The nanobody in these examples covers a mostly helical surface on a HAT C-terminal dimerisation domain-containing protein from Rhizophagus irregularis. Acidic side chains lie there among aromatic and aliphatic ones, offering both hydrogen bonds and nonpolar packing. Every structure here is a prediction, and every statement about binding is inferred from those structures without any measurement.

Target sequence: MDSEIRQKINREVRNNVLSEEFWEMANLITKFLEPMVVALKLFESDSSTLSTVYSNFKKLMNKVSEISCNFSDNIQQLIQKRWEYSYHPVMMVAYMLDPRFLEESKDADIEAIGYTEFTEFANKRFGREESIKLFAELVTFRQKNSPYDNETIWLSSSVLNSSIWWQTWPKSELQQLAIKILSILMSSAAAERKFSTFGFIHNKIRNRLQNDRVKKLVFIYGNLWIHKGV

Starting nanobody: QVQLQESGGGLVQAGGSLRLSCAASGNTFSRFSMGWYRQAPGKEREFVAAISSGGVTLYADSVKGRFTISRDNAKNTVYLQMNSLKPEDTAVYYCASSPFGYWGQGTQVTVSS

Folding the sequences together gives this model.
């Protein structure tokens, strides 16, 4: 009697493990959750900055859009809705000033829009005359033109905190602005609120699954993720 | 959520004018910067014009003085007024938003000589 029950349970487990359809769905779910786990680890750090948050949302959307399945559009819409709620234009300003993201922010889809957000930010805080000077400095910085032409300083962007990295350049209005903006940290409460979308999307994926076996895997994986994040 | 729908494309003779529209959905879209991009057959997509949430504009050199980007926040709509059109302006025009690079479907503009 115990042997027959154990064999039946073992056969069900074996059938699930051998099912190609089951592992295909489990792999798809892992692909959605992996970029979320990476983003969550970055936000466990007290050093999460506005530019890092921007870059991680961009990477998350890119990763989700690469997954070809019938629910990826729904997940993209949920992430976009939470991003609309959380986004501040100053995040784009920080992104344009962070040397770690200089090359990714030169993307033709982003750079011109980023210049308009920087200009609006500078206009509001410093007025038009000073905004023009700051904009000219921003272009000079992003093109690595003098005085931003020291190659050793540029190479150090991979190891220095970006606010500290800016301190290695001669004093200027742009440099002082960059130090302040790149020092702004997402608060634990604000970061948790903005990234509680991961928990919402995780539950949404689980609730839309039709296969009970895959639902169990998503539940187990989600619980391991939450526990690991403590 | 943001959805973008372009309209106003068509066939026009050189020297003529067209006005493109991009309707955006969502009550937070007015806080985003918007841009117009274009892609001619066999070429890379290129920047045309951008406008910030507060109306700051930027133009590609090839369209400066001829094109005007504007926005109507009450209608969640961005416009591209294209004057003095040239055959080189022939392309599919796309509307995009910051920060995710969300794109519309595109609208065809054809300028005949």
């Amino acid at each position: 009697m115990d042997s027959e029950i154990r064999q039946k349970i073992n056969r069900e487990v074996r059938n699930n493990v051998l099912s190609e359809e089951f592992w295909e769905m489990a792999n798809l779910i892992t692909k959605f959750l992996e970029p979320m786990v990476v983003a969550l680890k970055l936000f466990e750090s007290d050093s999460s900055t506005l530019s890092t948050v921007y870059s991680n949302f961009k990477k998350l959307m890119n990763k989700v859009s690469e997954i070809s399945c019938n629910f990826s559009d729904n997940i993209q819409q949920l992430i976009q809705k939470r991003w609309e709620y959380s986004y501040h234009p100053v995040m784009m300003v920080a992104y344009m000033l962070d040397p770690r993201f200089l090359e990714e922010s030169k993307d033709a889809d982003i750079e011109a829009i980023g210049y308009t957000e920087f200009t609006e930010f500078a206009n509001k805080r410093f007025g038009r005359e000073e905004s023009i000077k700051l904009f000219a400095e921003l272009v000079t910085f992003r093109q690595k033109n003098s005085p931003y032409d020291n190659e050793t300083i540029w190479l150090s962007s991979s190891v220095l905190n970006s606010s500290i990295w800016w301190q290695t350049w001669p004093k200027s209005e742009l440099q002082q602005l960059a130090i302040k903006i790149l020092s702004i940290l997402m608060s634990s409460a604000a970061a948790e609120r903005k990234f509680s979308t991961f928990g919402f999307i995780h539950n949404k994926i689980r609730n839309r699954l039709q296969n009970d076996r895959v639902k169990k895997l998503v539940f187990i994986y989600g619980n391991l993720w939450i526990h690991k994040g403590v | 959520q943001v959805q973008l729908q372009e309209s106003g494309g068509g066939l026009v003779q050189a020297g003529g004018s067209l006005r493109l529209s991009c309707a955006a959905s969502g009550n937070t879209f007015s806080r985003f910067s918007m841009g117009w991009y274009r892609q001619a057959p066999g070429k890379e997509r290129e920047f045309v014009a951008a406008i910030s949430s507060g109306g700051v504009t930027l133009y590609a050199d090839s369209v400066k003085g001829r094109f005007t980007i504007s926005r109507d926040n009450a209608k969640n709509t961005v416009y591209l007024q294209m004057n003095s059109l040239k055959p080189e302006d022939t392309a599919v025009y796309y509307c995009a938003s910051s920060p995710f690079g969300y794109w519309g479907q595109g609208t065809q503009v054809t300028v005949s000589s």

Residues are numbered sequentially along each chain, without an antibody numbering scheme. Each candidate is built from the incumbent, the best design so far, and compared with it. All changes are in the binder, whose antigen-binding loops are CDR1, CDR2 and CDR3.

What does Ser33Leu, in CDR1, do to the starting design? The change is computed to be strongly unfavorable. Serine packs against target Ile113 and Glu117 and hydrogen-bonds to the glutamate. Leucine keeps the packing and reaches Thr116 but cannot make that bond, while binder Ser52 loses its own contact with Thr116. A small polar group probably suits this spot beside a carboxylate better than a branched hydrocarbon.

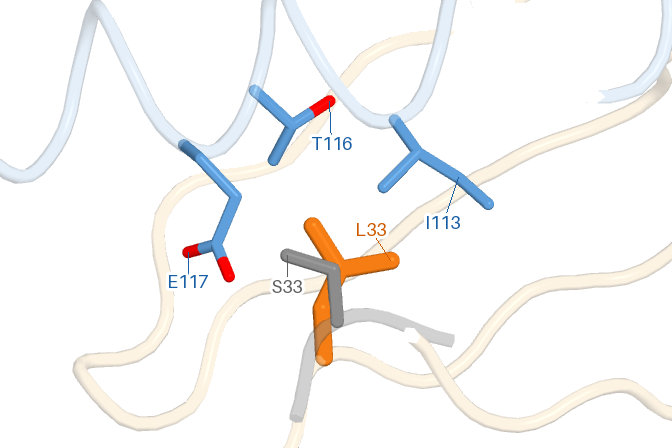
Ser33Leu near target Ile113, Thr116 and Glu117, with the old side chain gray, the new one orange and target residues blue. Dashes in these pictures mark polar contacts in a single prediction; the discussion ignores those that don't recur across predictions.

How does Phe100Asp, in CDR3, fare? It is computed to be very unfavorable. The phenylalanine rests against target Trp83, whereas the aspartate candidate has no reliably predicted placement. Replacing an aromatic partner of tryptophan with a charge that prefers water is a plausible cause.

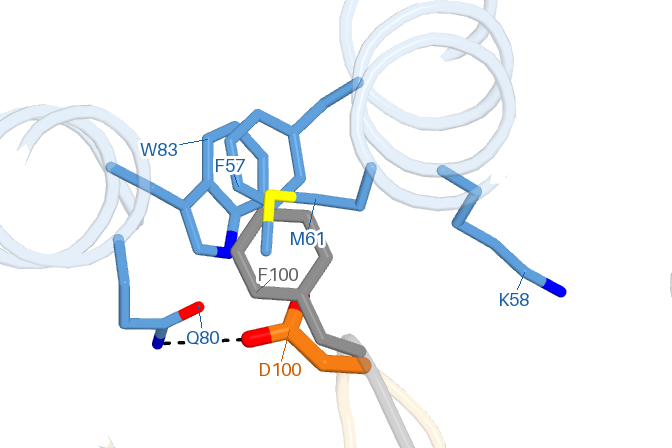
Phe100Asp with target Phe57, Lys58, Met61, Gln80 and Trp83.

What follows from Arg31Glu and Ser33Arg in CDR1, together with Pro99Ile in CDR3? The set is computed to be unfavorable by a wide margin. In the incumbent, Arg31 hydrogen-bonds to the backbone of target Glu84, Ser33 bonds to Glu117, and Pro99 lies against the target's Tyr54, Trp83 and Tyr87. The candidate's position on the target is uncertain, so new contacts cannot be described. Charge reversal, added bulk and a less constrained loop could each contribute.

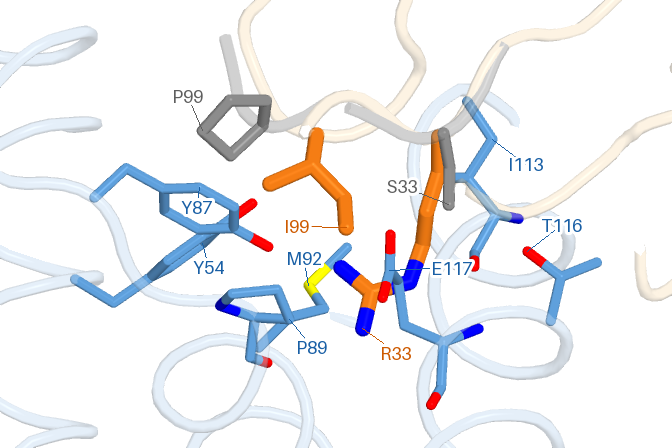
Ser33Arg and Pro99Ile, overlaid on the incumbent's pose, near target Tyr54, Tyr87, Ile113 and Glu117.

What about one change in each loop, Thr28Tyr, Ala50Leu and Pro99Met? Their combined effect is computed to be about neutral, and the incumbent stays. Tyr28 packs on target Glu84 and Tyr85, where threonine only grazed Glu84, and Leu50 adds Ala112 to its contact with Ile113. Met99 keeps target Trp83 but trades Tyr54 and Tyr87 for Gln80 and Glu84. Meanwhile binder Ser33, Ser52 and Ser53 each lose an interaction, so gains and losses may cancel.

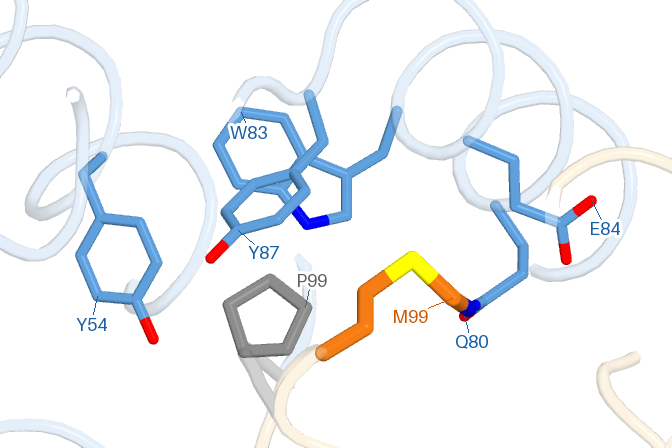
Pro99Met among target Tyr54, Gln80, Trp83, Glu84 and Tyr87.

How does Val56His, in CDR2, compare? This candidate is computed to be unfavorable. Histidine keeps valine's packing on target Thr119 and Glu120 and extends to Asn123, but binder Ser53 loses a hydrogen bond to Glu120. The ring may disturb the loop, although the previous candidate lost the same bond with no net penalty.

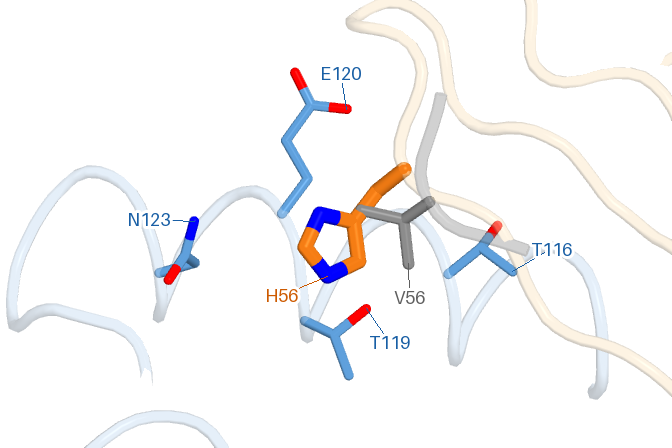
Val56His beside target Thr116, Thr119, Glu120 and Asn123.

What happens with Gly101Phe, in CDR3? The change is computed to be favorable, and this candidate becomes the incumbent. Glycine has no consistent contact with the target, while phenylalanine packs against its Asp109, Ile110 and Ile113. The ring probably helps by covering nonpolar surface that glycine, lacking a side chain, cannot reach.

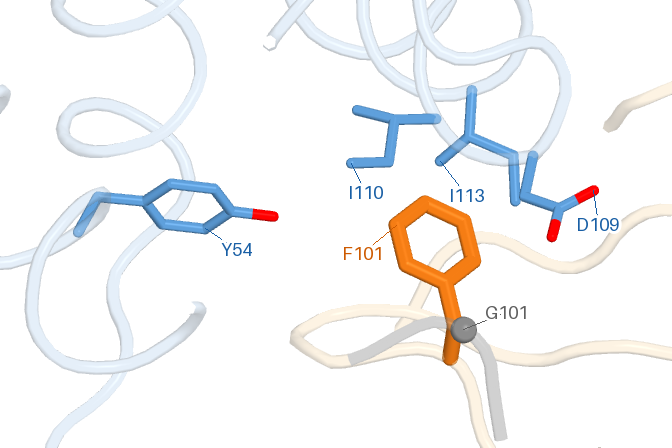
Gly101Phe with target Tyr54, Asp109, Ile110 and Ile113.

With Phe101 in place, what is the effect of Leu58Phe in CDR2? It is computed to make little difference and is not kept. Leucine touches target Ala112, Tyr115 and Thr116. Phenylalanine retains Tyr115 and reaches Phe135, but gives up the other two, and binder Ser52 also comes off Thr116. This looks like an even exchange of packing.

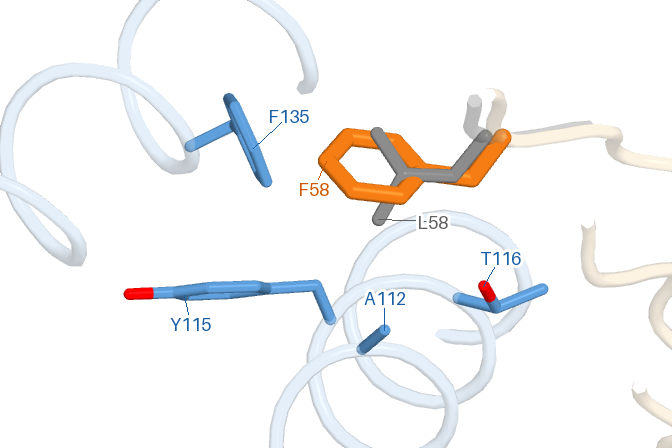
Leu58Phe near target Ala112, Tyr115, Thr116 and Phe135.

Where do Ser53Tyr and Leu58Pro in CDR2, plus Phe101Tyr in CDR3, leave the design? The result is computed to be highly unfavorable. Ser53 has only a glancing contact with target Glu120 in the incumbent, but Leu58 and Phe101 both pack on the helix around target Ala112 and Ile113. No dependable binding geometry emerges for the candidate. Proline might distort the strand at position 58, though the two tyrosines cannot be cleared of blame.

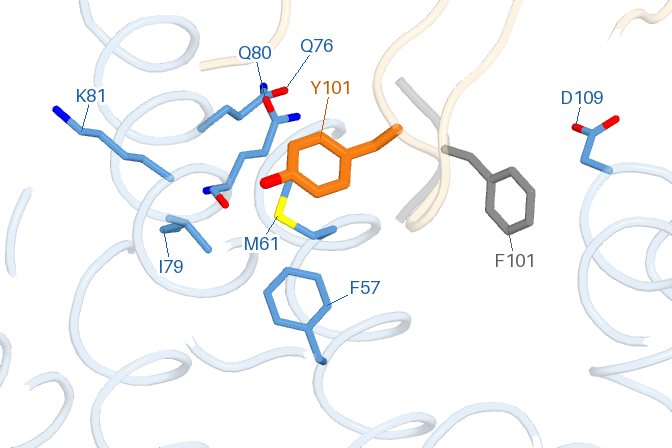
Phe101Tyr, overlaid on the incumbent's pose, with target Phe57, Met61, Gln80 and Asp109 among the residues drawn.

What does Val56Ser do in CDR2? Its effect is computed to be unfavorable. Serine hydrogen-bonds to target Glu120 through both backbone and side chain, but drops valine's contact with Thr119. Binder Ser52 and Ser53 gain interactions with target Glu117, while binder Gly54 loses its bond to Glu120 and Leu58 leaves Thr116. Extra hydrogen bonds, which must compete with water, apparently fail to repay the lost packing and the rearrangement.

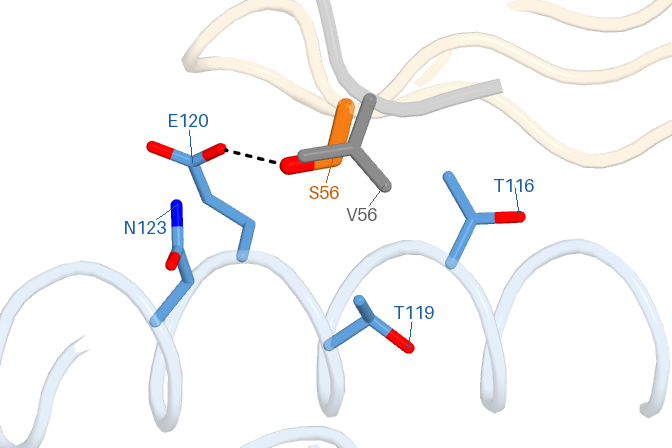
Val56Ser beside target Thr116, Thr119, Glu120 and Asn123.

What comes of Arg31Asp, Gly54Pro and Pro99Leu, one in each loop? Together they are computed to be severely unfavorable. The incumbent's Arg31 bonds to the backbone of target Glu84 and Tyr87, its Gly54 backbone bonds to Glu120, and its Pro99 engages target Tyr54 and Tyr87. The candidate cannot be placed with confidence. Proline lacks the amide hydrogen that glycine can donate, and aspartate brings negative charge near Glu84, but neither effect is isolated.

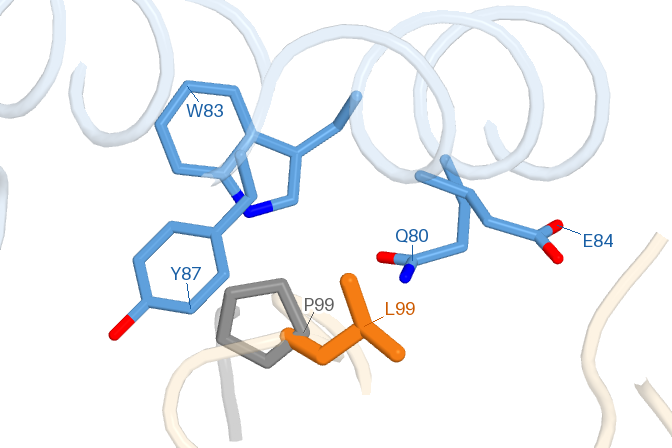
Pro99Leu with target Gln80, Trp83, Glu84 and Tyr87.

How does Ser98Thr, in CDR3, turn out? The computed effect is roughly neutral, so serine stays. Serine hydrogen-bonds to target Glu117, whereas threonine merely brushes Tyr87, Ile113 and Glu117. That particular bond seems to contribute little.

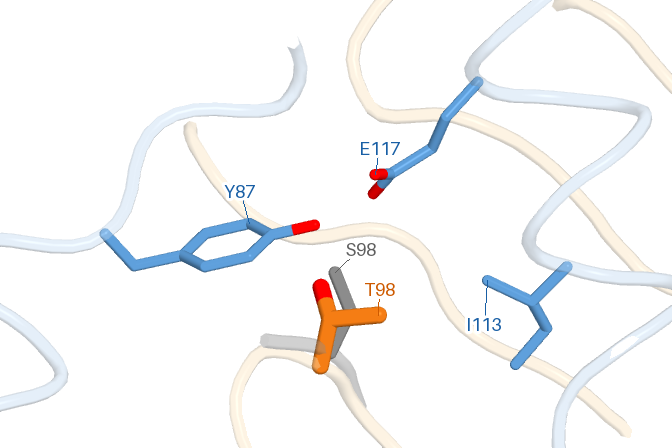
Ser98Thr near target Tyr87, Ile113 and Glu117.

And if Val56Thr and Leu58Phe in CDR2 accompany Ser98Thr? This combination is computed to be about level with the incumbent and is set aside. Threonine, shaped much like valine, preserves packing on target Thr119 and Glu120 while adding a hydrogen bond to the latter. Phe58 swaps target Thr116 for Phe135, Thr98 exchanges the Glu117 bond for packing on Ile113, and binder Ala50 and Ser52 each lose a contact. The contrast with serine suggests that a branched shape is useful at position 56.

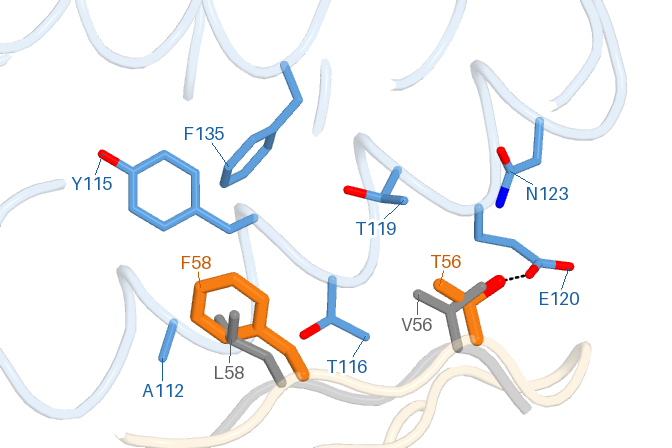
Val56Thr and Leu58Phe with target Ala112, Tyr115, Thr119, Glu120 and Phe135 among the residues drawn.

What is the result of Leu58Met in CDR2 with Pro99Tyr and Tyr102Asn in CDR3? The trio is computed to be favorable, and all three pass into the new incumbent. Methionine keeps target Tyr115 and reaches Phe135, leaving Ala112 and Thr116. Where proline touched target Tyr54 and Tyr87, Tyr99 packs on Trp83, Glu84 and Tyr87, bonding to Trp83 through its own backbone and to the backbone of Glu84 through its hydroxyl. Asn102 gives up tyrosine's interactions with target Gln80 and Glu84 and just grazes Ser65. Elsewhere, binder Thr28, Arg31 and Tyr37 gain interactions as Gln1, Phe32 and Ser33 lose some. Tyr99 is an appealing explanation, but the credit belongs to the set.

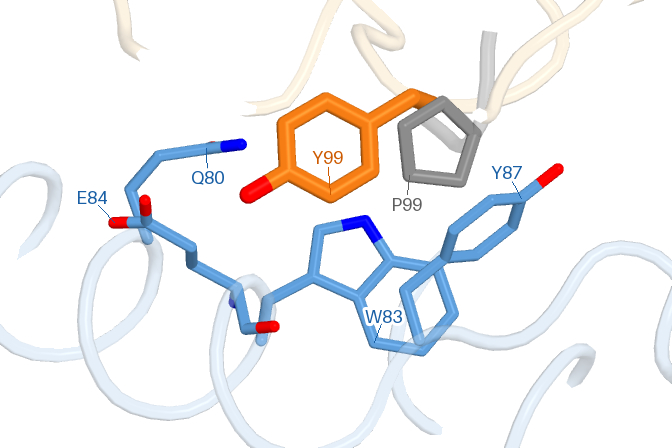
Pro99Tyr among target Gln80, Trp83, Glu84 and Tyr87.

How do Ser98Thr, Tyr99Pro and Phe100Ile, three neighbors in CDR3, compare with that design? They are computed to be unfavorable. In this incumbent, Ser98 hydrogen-bonds to target Tyr54 and Tyr87 and packs on Met92, whereas threonine only packs on Ile113. Proline lies against target Tyr54, Trp83 and Tyr87 but lacks tyrosine's hydrogen bonds. Ile100 reaches target Met61, Gln80 and Trp83, far more than Phe100 now touches. The polar links lost at 98 and 99 may outweigh that packing.

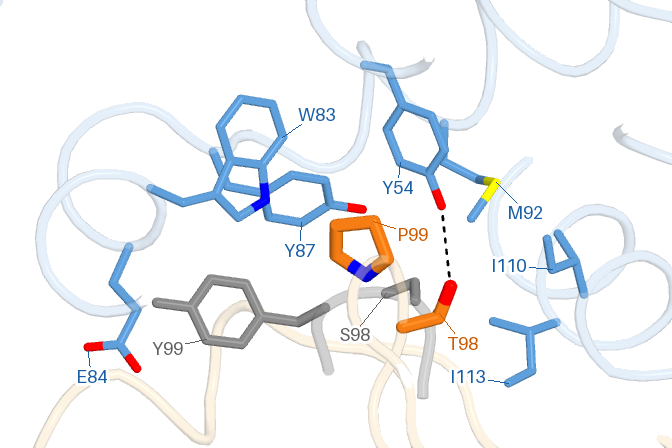
Tyr99Pro and Ser98Thr with target Tyr54, Trp83, Glu84, Tyr87, Met92, Ile110 and Ile113.

What about Arg31Met, Val56His and Phe100His, spread over the three loops? The candidate is computed to be essentially unchanged in binding, and the incumbent remains. Methionine keeps arginine's packing on target Tyr87 and Pro89, adds His88, and removes a positive charge near Arg193, but loses the bond to Glu84. His56 packs on the same residues as valine, and His100 makes no lasting contact where phenylalanine hardly made one. The earlier cost of Val56His may be offset here or absent in this setting.

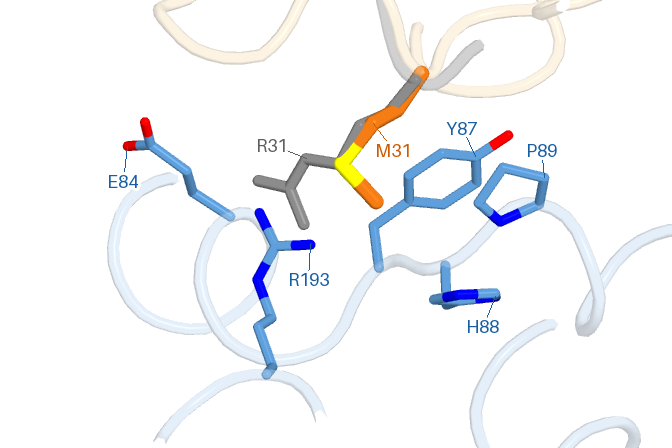
Arg31Met near target Glu84, Tyr87, His88, Pro89 and Arg193.

What happens with Gly35Tyr, Ser52Gly and Tyr99Arg, in CDR1, CDR2 and CDR3 respectively? The outcome is computed to be heavily unfavorable. Tyr35 gains packing on target Ile113 and Thr116, but Gly52 loses serine's hydrogen bond to Glu120 and most of its packing. Arg99 keeps the backbone bond to target Trp83 and contact with Glu84, yet no longer packs on Trp83 or Tyr87. Binder Thr28, Arg31 and Tyr37 also lose interactions, which new backbone bonds from CDR2 to Glu120 apparently cannot replace. The cost cannot be assigned to one change.

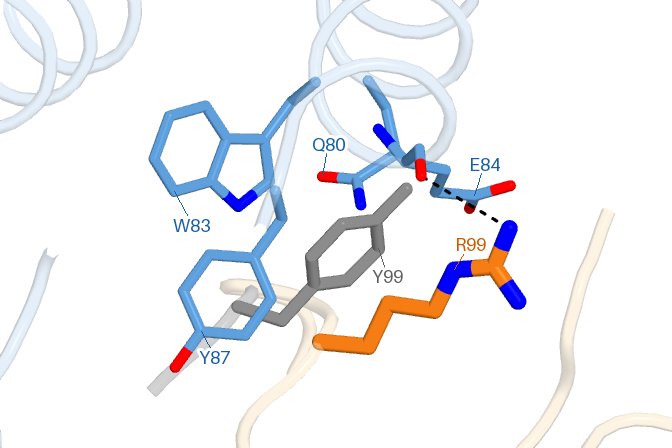
Tyr99Arg with target Gln80, Trp83, Glu84 and Tyr87.

The best design overall carries Leu58Met, Pro99Tyr, Gly101Phe and Tyr102Asn. It is computed to be far more favorable than the start, with a confidently predicted interface.

Final nanobody: QVQLQESGGGLVQAGGSLRLSCAASGNTFSRFSMGWYRQAPGKEREFVAAISSGGVTMYADSVKGRFTISRDNAKNTVYLQMNSLKPEDTAVYYCASSYFFNWGQGTQVTVSS

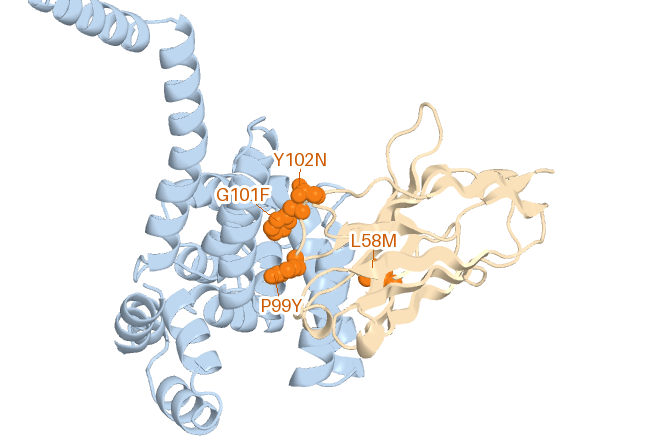
The whole final complex, with the target pale blue, the binder pale orange and side chains that differ from the start shown as orange spheres.

Against this target, the predictions favor aromatic packing from CDR3. Phenylalanine at binder position 101 is the only change that helps on its own. In the final model it lies against target Tyr54, Lys58, Met61 and Trp83, so its partners depend on the surrounding sequence. The best arrangement also has Tyr99 against target Trp83, Glu84 and Tyr87, with Ser98 bonding to Tyr54 and Tyr87.

Along the target helix bearing Glu117 and Glu120, the predictions favor small hydrogen-bonding side chains, as at binder Ser33, Ser52 and Ser53. Position 56 appears to suit a compact branched residue, and position 58 accepts leucine, phenylalanine or methionine against target Tyr115. Framework Tyr37, Phe47 and Trp103, never varied, cover the target from Ala108 to Ile113.

The predictions argue against leucine at binder position 33, aspartate at 100 and serine at 56, and against histidine at 56 in the starting design. Acidic residues at 31 and prolines in CDR2 also warrant caution, though they appear only alongside other changes.